Designing a nanobody against a HicA-like toxin

The target was a HicA-like toxin from a HicAB toxin-antitoxin system of Chromatiaceae, possibly one domain of the full protein. The site spanned a helix, strands and loops, mixing hydrophobic and charged side chains.

Target sequence: MMVSTNPDVRALVRWALKQYPWLCLEPGSKHWRLRSERSQDFTPIPVSPSEFKVVKQLRAQIRRLAQQGRGLIDSKRR

Starting nanobody: QVQLVESGGGLVQAGGSLRLSCAASGFTLGYDNMHWYRQAPGKEREWVAAINWRVGIEHYADSVKGRFTISRDNAKNTVYLQMNSLKPEDTAVYYCNVAIPNPSGRAENYWGQGTQVTVSA

In silico complex, binder last:
């Protein structure tokens, strides 16, 4: 199932999954979503965004989602 | 009932190899990540590796990169950890883990009972 018709969105989602082992990509009620194992939050993925700024906004949302909470994976810090 | 069962541990000489298995039951692995952790006596539990079940993206702790490989068999609902070039510092009880959202939305962690890996010098 295609998560989005936008190739920049698809690449961003793949990047997020490669960066953060605690993120999961799953179907929501109307959209695919990224869920974190460390919080109760998720970020829905736009299917057909009409504006390029939506991709930038999604990137920021993903980074905030991924940085919520704390687990053993984060014990390796700088 | 969610259940995780590890197997494949044992005693091996340094430089040797072992393959661990984690069989999951009581739920359908779909979009969740499966993790391996380990804990040596007197030390904190340490994250080792993860695999995204659906997508198959793999993650490794720096201490095991290039030596350990995580994989999955969807038909058997099982995750594997192939451990090569084992060192005495890899000695630990190895646990598999999954975090599944409950109805309140909070993720609940499920752990297996662990399998002992002992690497002799």
């Amino acid at each position: 199932m295609m998560v989005s018709t936008n190739p920049d969105v698809r690449a961003l989602v793949r990047w997020a999954l490669k960066q953060y082992p605690w993120l999961c990509l799953e179907p929501g009620s109307k959209h695919w979503r990224l869920r974190s194992e460390r919080s109760q939050d998720f970020t829905p993925i736009p299917v057909s965004p009409s504006e390029f700024k939506v991709v930038k906004q999604l990137r920021a949302q993903i980074r905030r989602l991924a940085q919520q909470g704390r687990g053993l994976i984060d014990s390796k810090r700088r | 009932q969610v259940q995780l069962v590890e197997s494949g541990g044992g005693l091996v000489q340094a430089g040797g190899s072992l393959r661990l298995s984690c069989a999951a039951s009581g739920f359908t692995l779909g979009y969740d990540n499966m993790h391996w952790y380990r804990q040596a006596p007197g030390k904190e539990r340490e994250w080792v590796a993860a695999i995204n079940w659906r997508v198959g993206i793999e993650h490794y702790a720096d201490s095991v990169k290039g030596r350990f490989t995580i994989s999955r068999d969807n038909a058997k609902n099982t995750v594997y950890l192939q451990m090569n070039s084992l060192k005495p510092e890899d000695t630990a009880v190895y646990y598999c883990n999954v975090a599944i959202p409950n109805p309140s939305g909070r993720a609940e962690n499920y752990w297996g009972q662990g399998t002992q890996v002992t690497v002799s010098a």

All structures and outcomes here were computed, and none was checked by experiment. Numbering is sequential along each chain, with no antibody scheme applied. Each mutant was made from and compared with the template, the best design up to that point.

1. Replacing A to L at position 50 (CDR2) and A to M at position 99 (CDR3) gave far lower predicted affinity. The alanines had lain near target P21 and against target E37, respectively. The mutant had no reliable pose; either longer side chain may have crowded the interface.

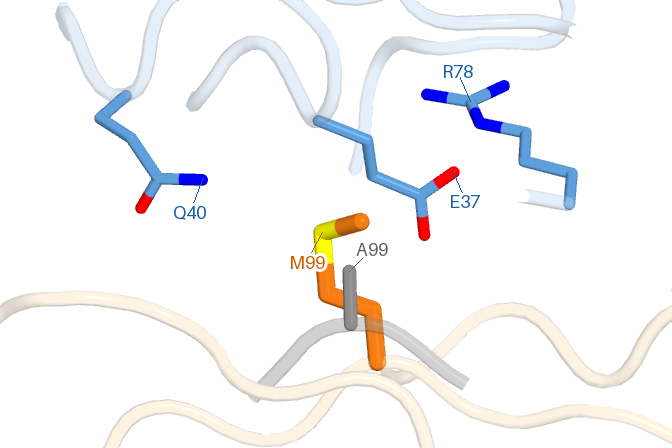
A to M at position 99 with target E37, Q40 and R78; close-ups show the old side chain gray, the new one orange and target residues blue. Throughout, dashed lines are the polar contacts of just the one model drawn; a bond that most other predictions lack is treated as absent in the text.

2. Y to F at position 31 (CDR1) and A to L at position 107 (CDR3) were together predicted to be helpful. The pose shifted. F31 kept target L25 and W32, exchanging E26 and P27 for M1. Where alanine had grazed target E37, L107 packed against R35, E37 and Q40, with a backbone hydrogen bond to Q40. Added nonpolar contact, from either replacement, probably outweighed the loss of binder D32's salt bridge to target R35. This became the template.

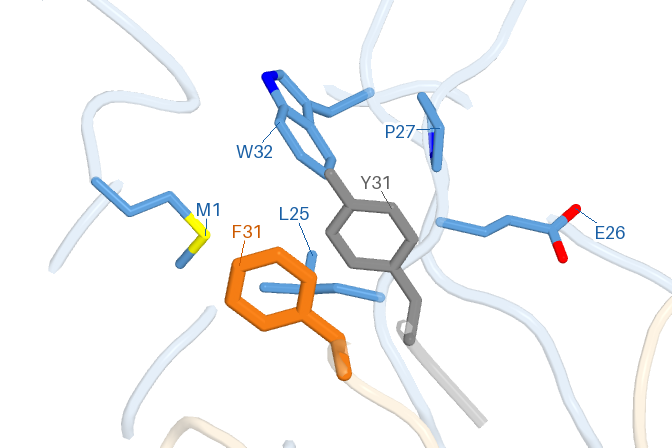
Y to F at position 31, with target M1, L25, E26, P27 and W32.

3. N to D at position 33 (CDR1) was predicted to be very harmful. N33 had hydrogen-bonded to target E37 and the backbone of P21 and L23. No dependable pose emerged, plausibly because aspartate cannot donate those bonds and would repel E37.

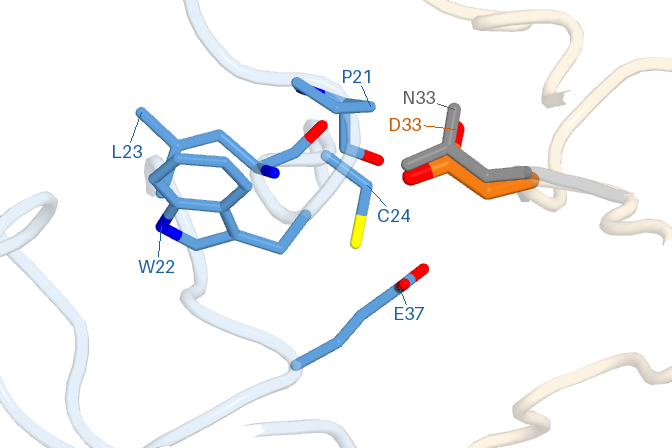
N to D at position 33, laid onto the template's pose, with target P21, L23 and E37.

4. With F to Y at position 31 and N to E at position 97 (CDR3), predicted affinity was lower. Tyrosine kept target L25 and W32 but lost M1, while position 97 had no lasting contact either way. The hydroxyl may have suited this nonpolar patch poorly, though the new charge could also have mattered.

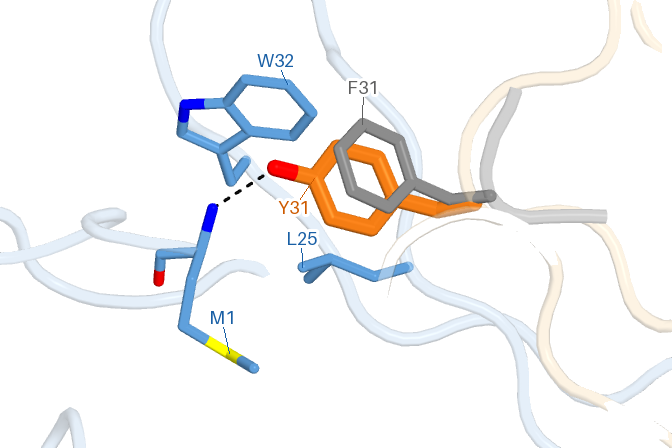
F to Y at position 31, with target M1, L25 and W32.

5. A to S at position 99 was predicted to be harmful. Serine sat more closely against target E37 than alanine had, so the contacts did not explain the decline. Burying a hydroxyl without a partner was one possible cost.

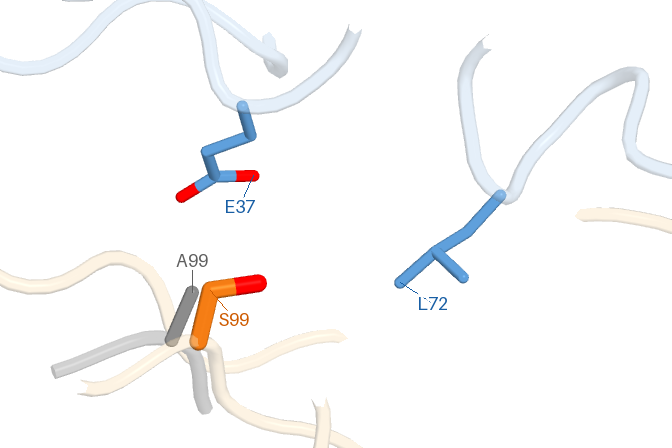
A to S at position 99, with target E37 and L72.

6. Combining N to P at position 33 with R to G at position 106 (CDR3) left predicted affinity far lower. The model found no convincing pose. Proline could not supply asparagine's hydrogen bonds, and glycine had no side chain to rest on target Q40 as arginine had.

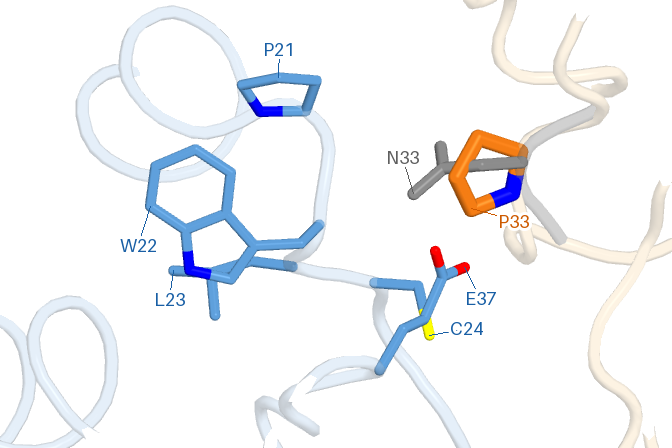
N to P at position 33, laid onto the template's pose, with target P21, L23 and E37.

7. H to Y at position 59 (CDR2) lowered predicted affinity sharply. Histidine had hydrogen-bonded to the backbone of target L17 and packed against K18 and P21. The mutant's placement was uncertain, suggesting that the larger ring could not reproduce this fit.

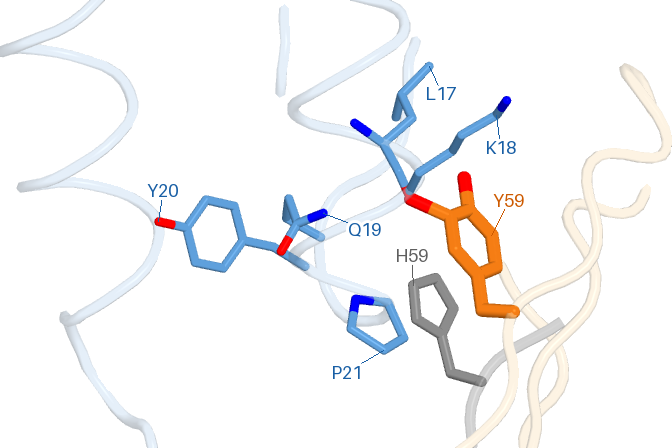
H to Y at position 59, with target L17, K18 and P21.

8. H to P at position 59 with N to S at position 109 (CDR3) was predicted to be harmful. In a shifted pose, proline kept only target K18, and serine lost asparagine's faint contact with target L72. Losing histidine's hydrogen bond probably contributed.

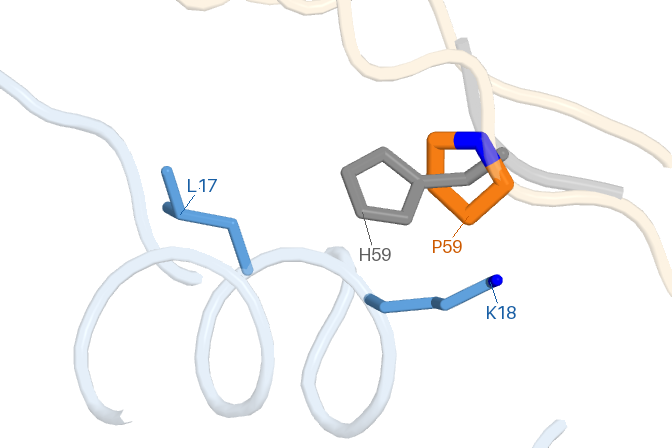
H to P at position 59, with the old binder laid onto the new pose beside target L17 and K18.

9. Predicted affinity after F to N at position 31 and R to K at position 106 was lower. N31 kept target L25 and W32 but lost M1, and lysine only brushed target Q40, where arginine had packed. Either loss could have been responsible.

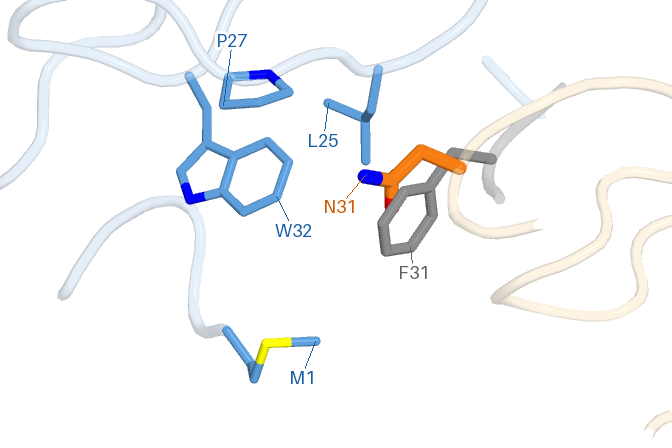
F to N at position 31, with target M1, L25, P27 and W32.

10. P to R at position 101 (CDR3) raised predicted affinity. Proline had hardly reached target E26, whereas arginine formed a salt bridge with it. Binder D32 regained its bridge to target R35, and binder A99 replaced G105 in making a backbone hydrogen bond to R35. These gains apparently outweighed repulsion between R101 and target R33 and R35. The mutant became the template.

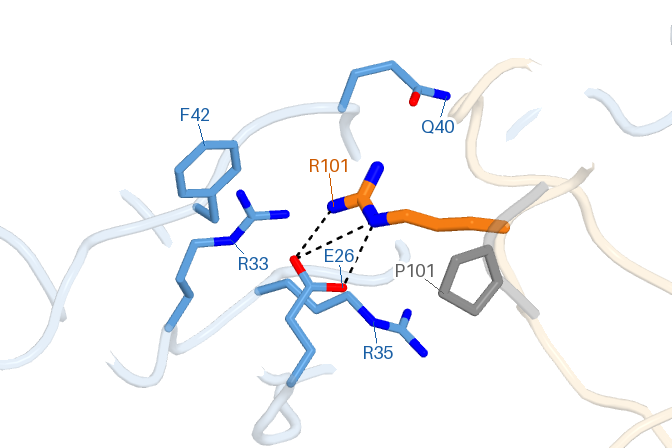
P to R at position 101, with target E26, R33 and R35.

11. N to Y at position 33 and V to S at position 55 (CDR2) were jointly predicted to be very harmful. No reliable pose remained. Valine had only skimmed target M1 and L17, so the likelier cause was a bulky ring disrupting asparagine's hydrogen bonds.

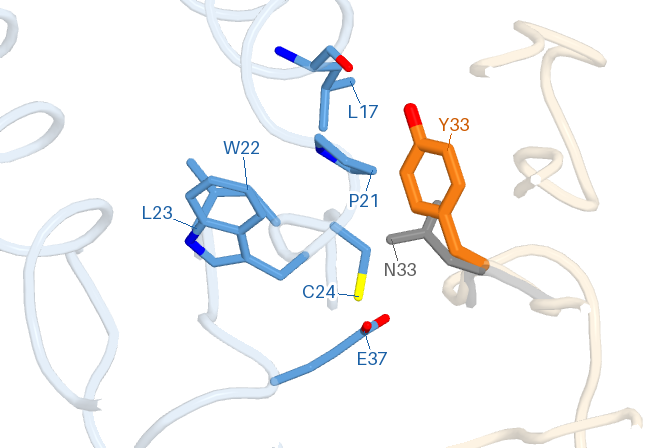
N to Y at position 33, laid onto the template's pose, with target P21, L23 and E37.

12. For A to L at position 50 with L to I at position 107, predicted affinity was far lower. L50 pressed against target P21, and the pose moved. I107 kept target E37 but traded R35, I73 and the Q40 hydrogen bond for R38 and S39. Both mutants carrying L50 fared badly, suggesting limited room there, though neither isolated it.

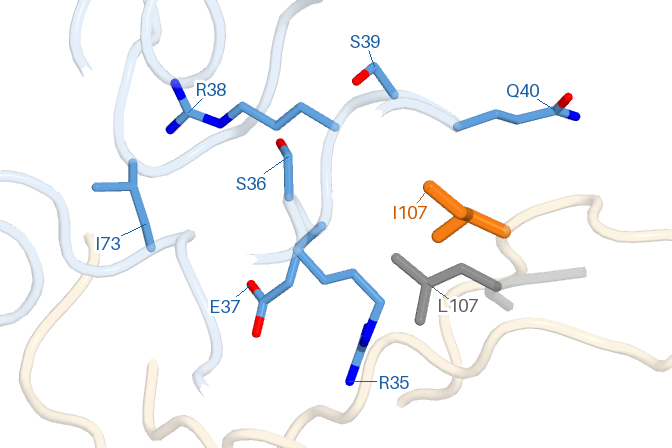
L to I at position 107, with target R35, E37, R38, S39, Q40 and I73.

13. D to F at position 32 (CDR1) plus N to E at position 109 was predicted to be very harmful. Phenylalanine gave up the salt bridge to target R35, and glutamate lost the hydrogen bonds N109 had by then formed with target I73 and S75. The pose shifted, perhaps because these polar anchors were gone.

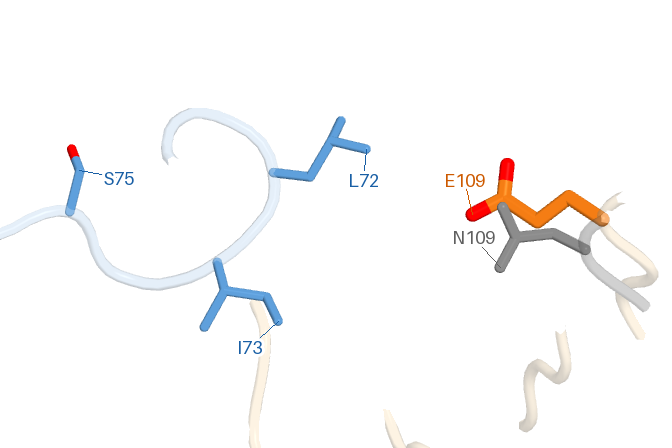
N to E at position 109, with target L72, I73 and S75.

14. E to R at position 108 (CDR3) gave lower predicted affinity. Glutamate had lightly touched target S75 and R78; arginine made no stable contact. Binder R106 lost target Q40, and binder N109 lost its bond to target I73. Repulsion from the target's basic tail may have disturbed the loop.

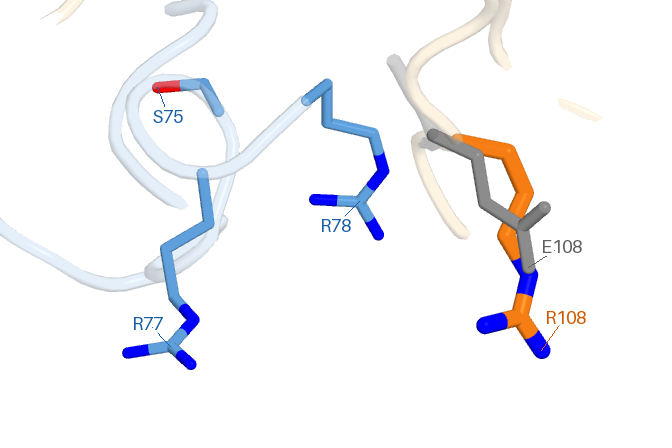
E to R at position 108, with target S75, R77 and R78.

15. R to G at position 54 (CDR2) with A to V at position 99 was predicted to be helpful. Position 54 made no lasting contact before or after. V99 retained alanine's backbone hydrogen bond to target R35 and its packing against E37, a contact that binder N33 gained and L107 lost. Valine may have filled the space better, but its effect could not be separated from glycine's. This became the template.

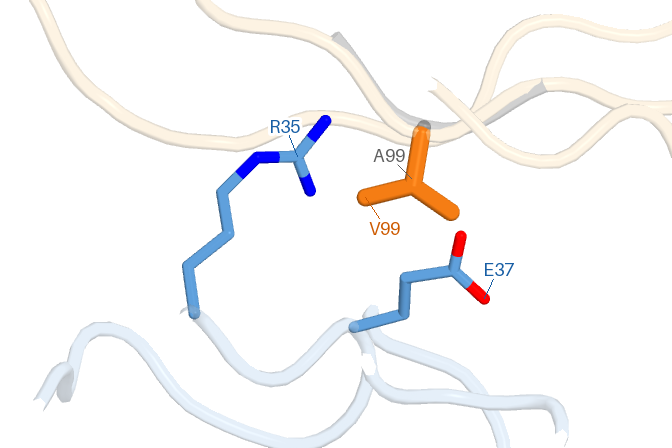
A to V at position 99, with target R35 and E37.

16. F to L at position 31 and L to G at position 107 made predicted affinity far lower. L31 lost target M1, and G107 lost leucine's contacts with target R35, I73 and Q40. The pose shifted, breaking the bonds from binder D32 and V99 to target R35. New contacts by binder R101 apparently could not compensate.

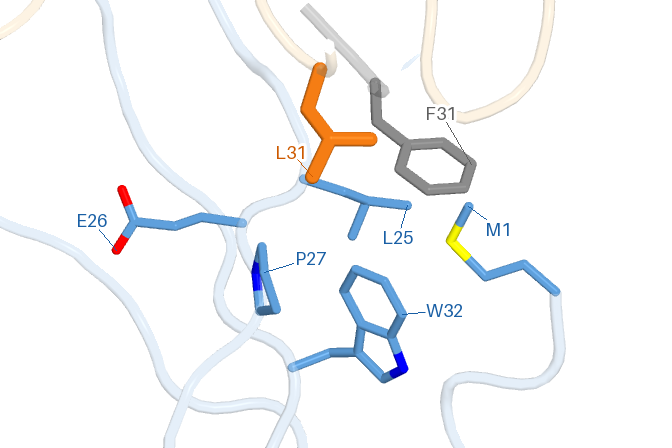
F to L at position 31, with target M1, L25 and W32.

The best design was mutant 15, carrying F31, G54, V99, R101 and L107. Its modelled interface was confident, and its predicted affinity was far higher than at the start.

Final nanobody: QVQLVESGGGLVQAGGSLRLSCAASGFTLGFDNMHWYRQAPGKEREWVAAINWGVGIEHYADSVKGRFTISRDNAKNTVYLQMNSLKPEDTAVYYCNVVIRNPSGRLENYWGQGTQVTVSA

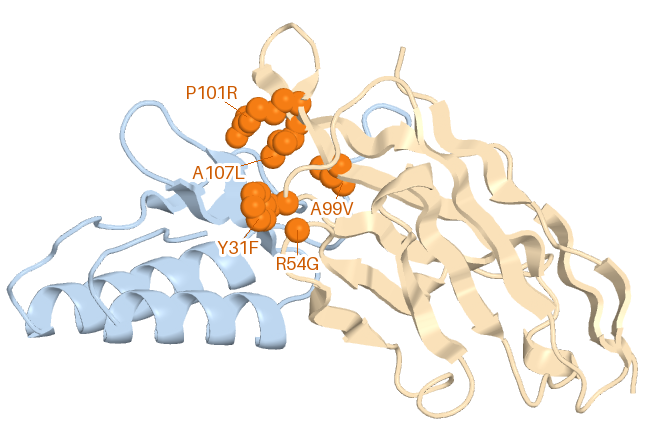
The final complex, with the target pale blue, the binder pale orange and side chains that differ from the start as orange spheres.

The predictions favored nonpolar packing combined with well-placed polar groups. Binder F31 covered target M1, L25 and W32, while binder L107 lay against target R35 and I73. Binder N33 hydrogen-bonded to target P21, L23 and E37, and binder H59 to target L17. Charges were complementary, with binder D32 facing target R35 and binder R101 facing target E26. A compact nonpolar side chain suited position 99, and R106 and N109 supported the edges. Framework Y37, W47 and W111, never varied, packed against target L72 or P21.

The predictions argued against replacing binder N33, tyrosine or proline at 59, serine at 99 and arginine at 108. On the weaker evidence of paired replacements, they also disfavored extra bulk at 50, methionine at 99, and giving up F31, D32 or L107.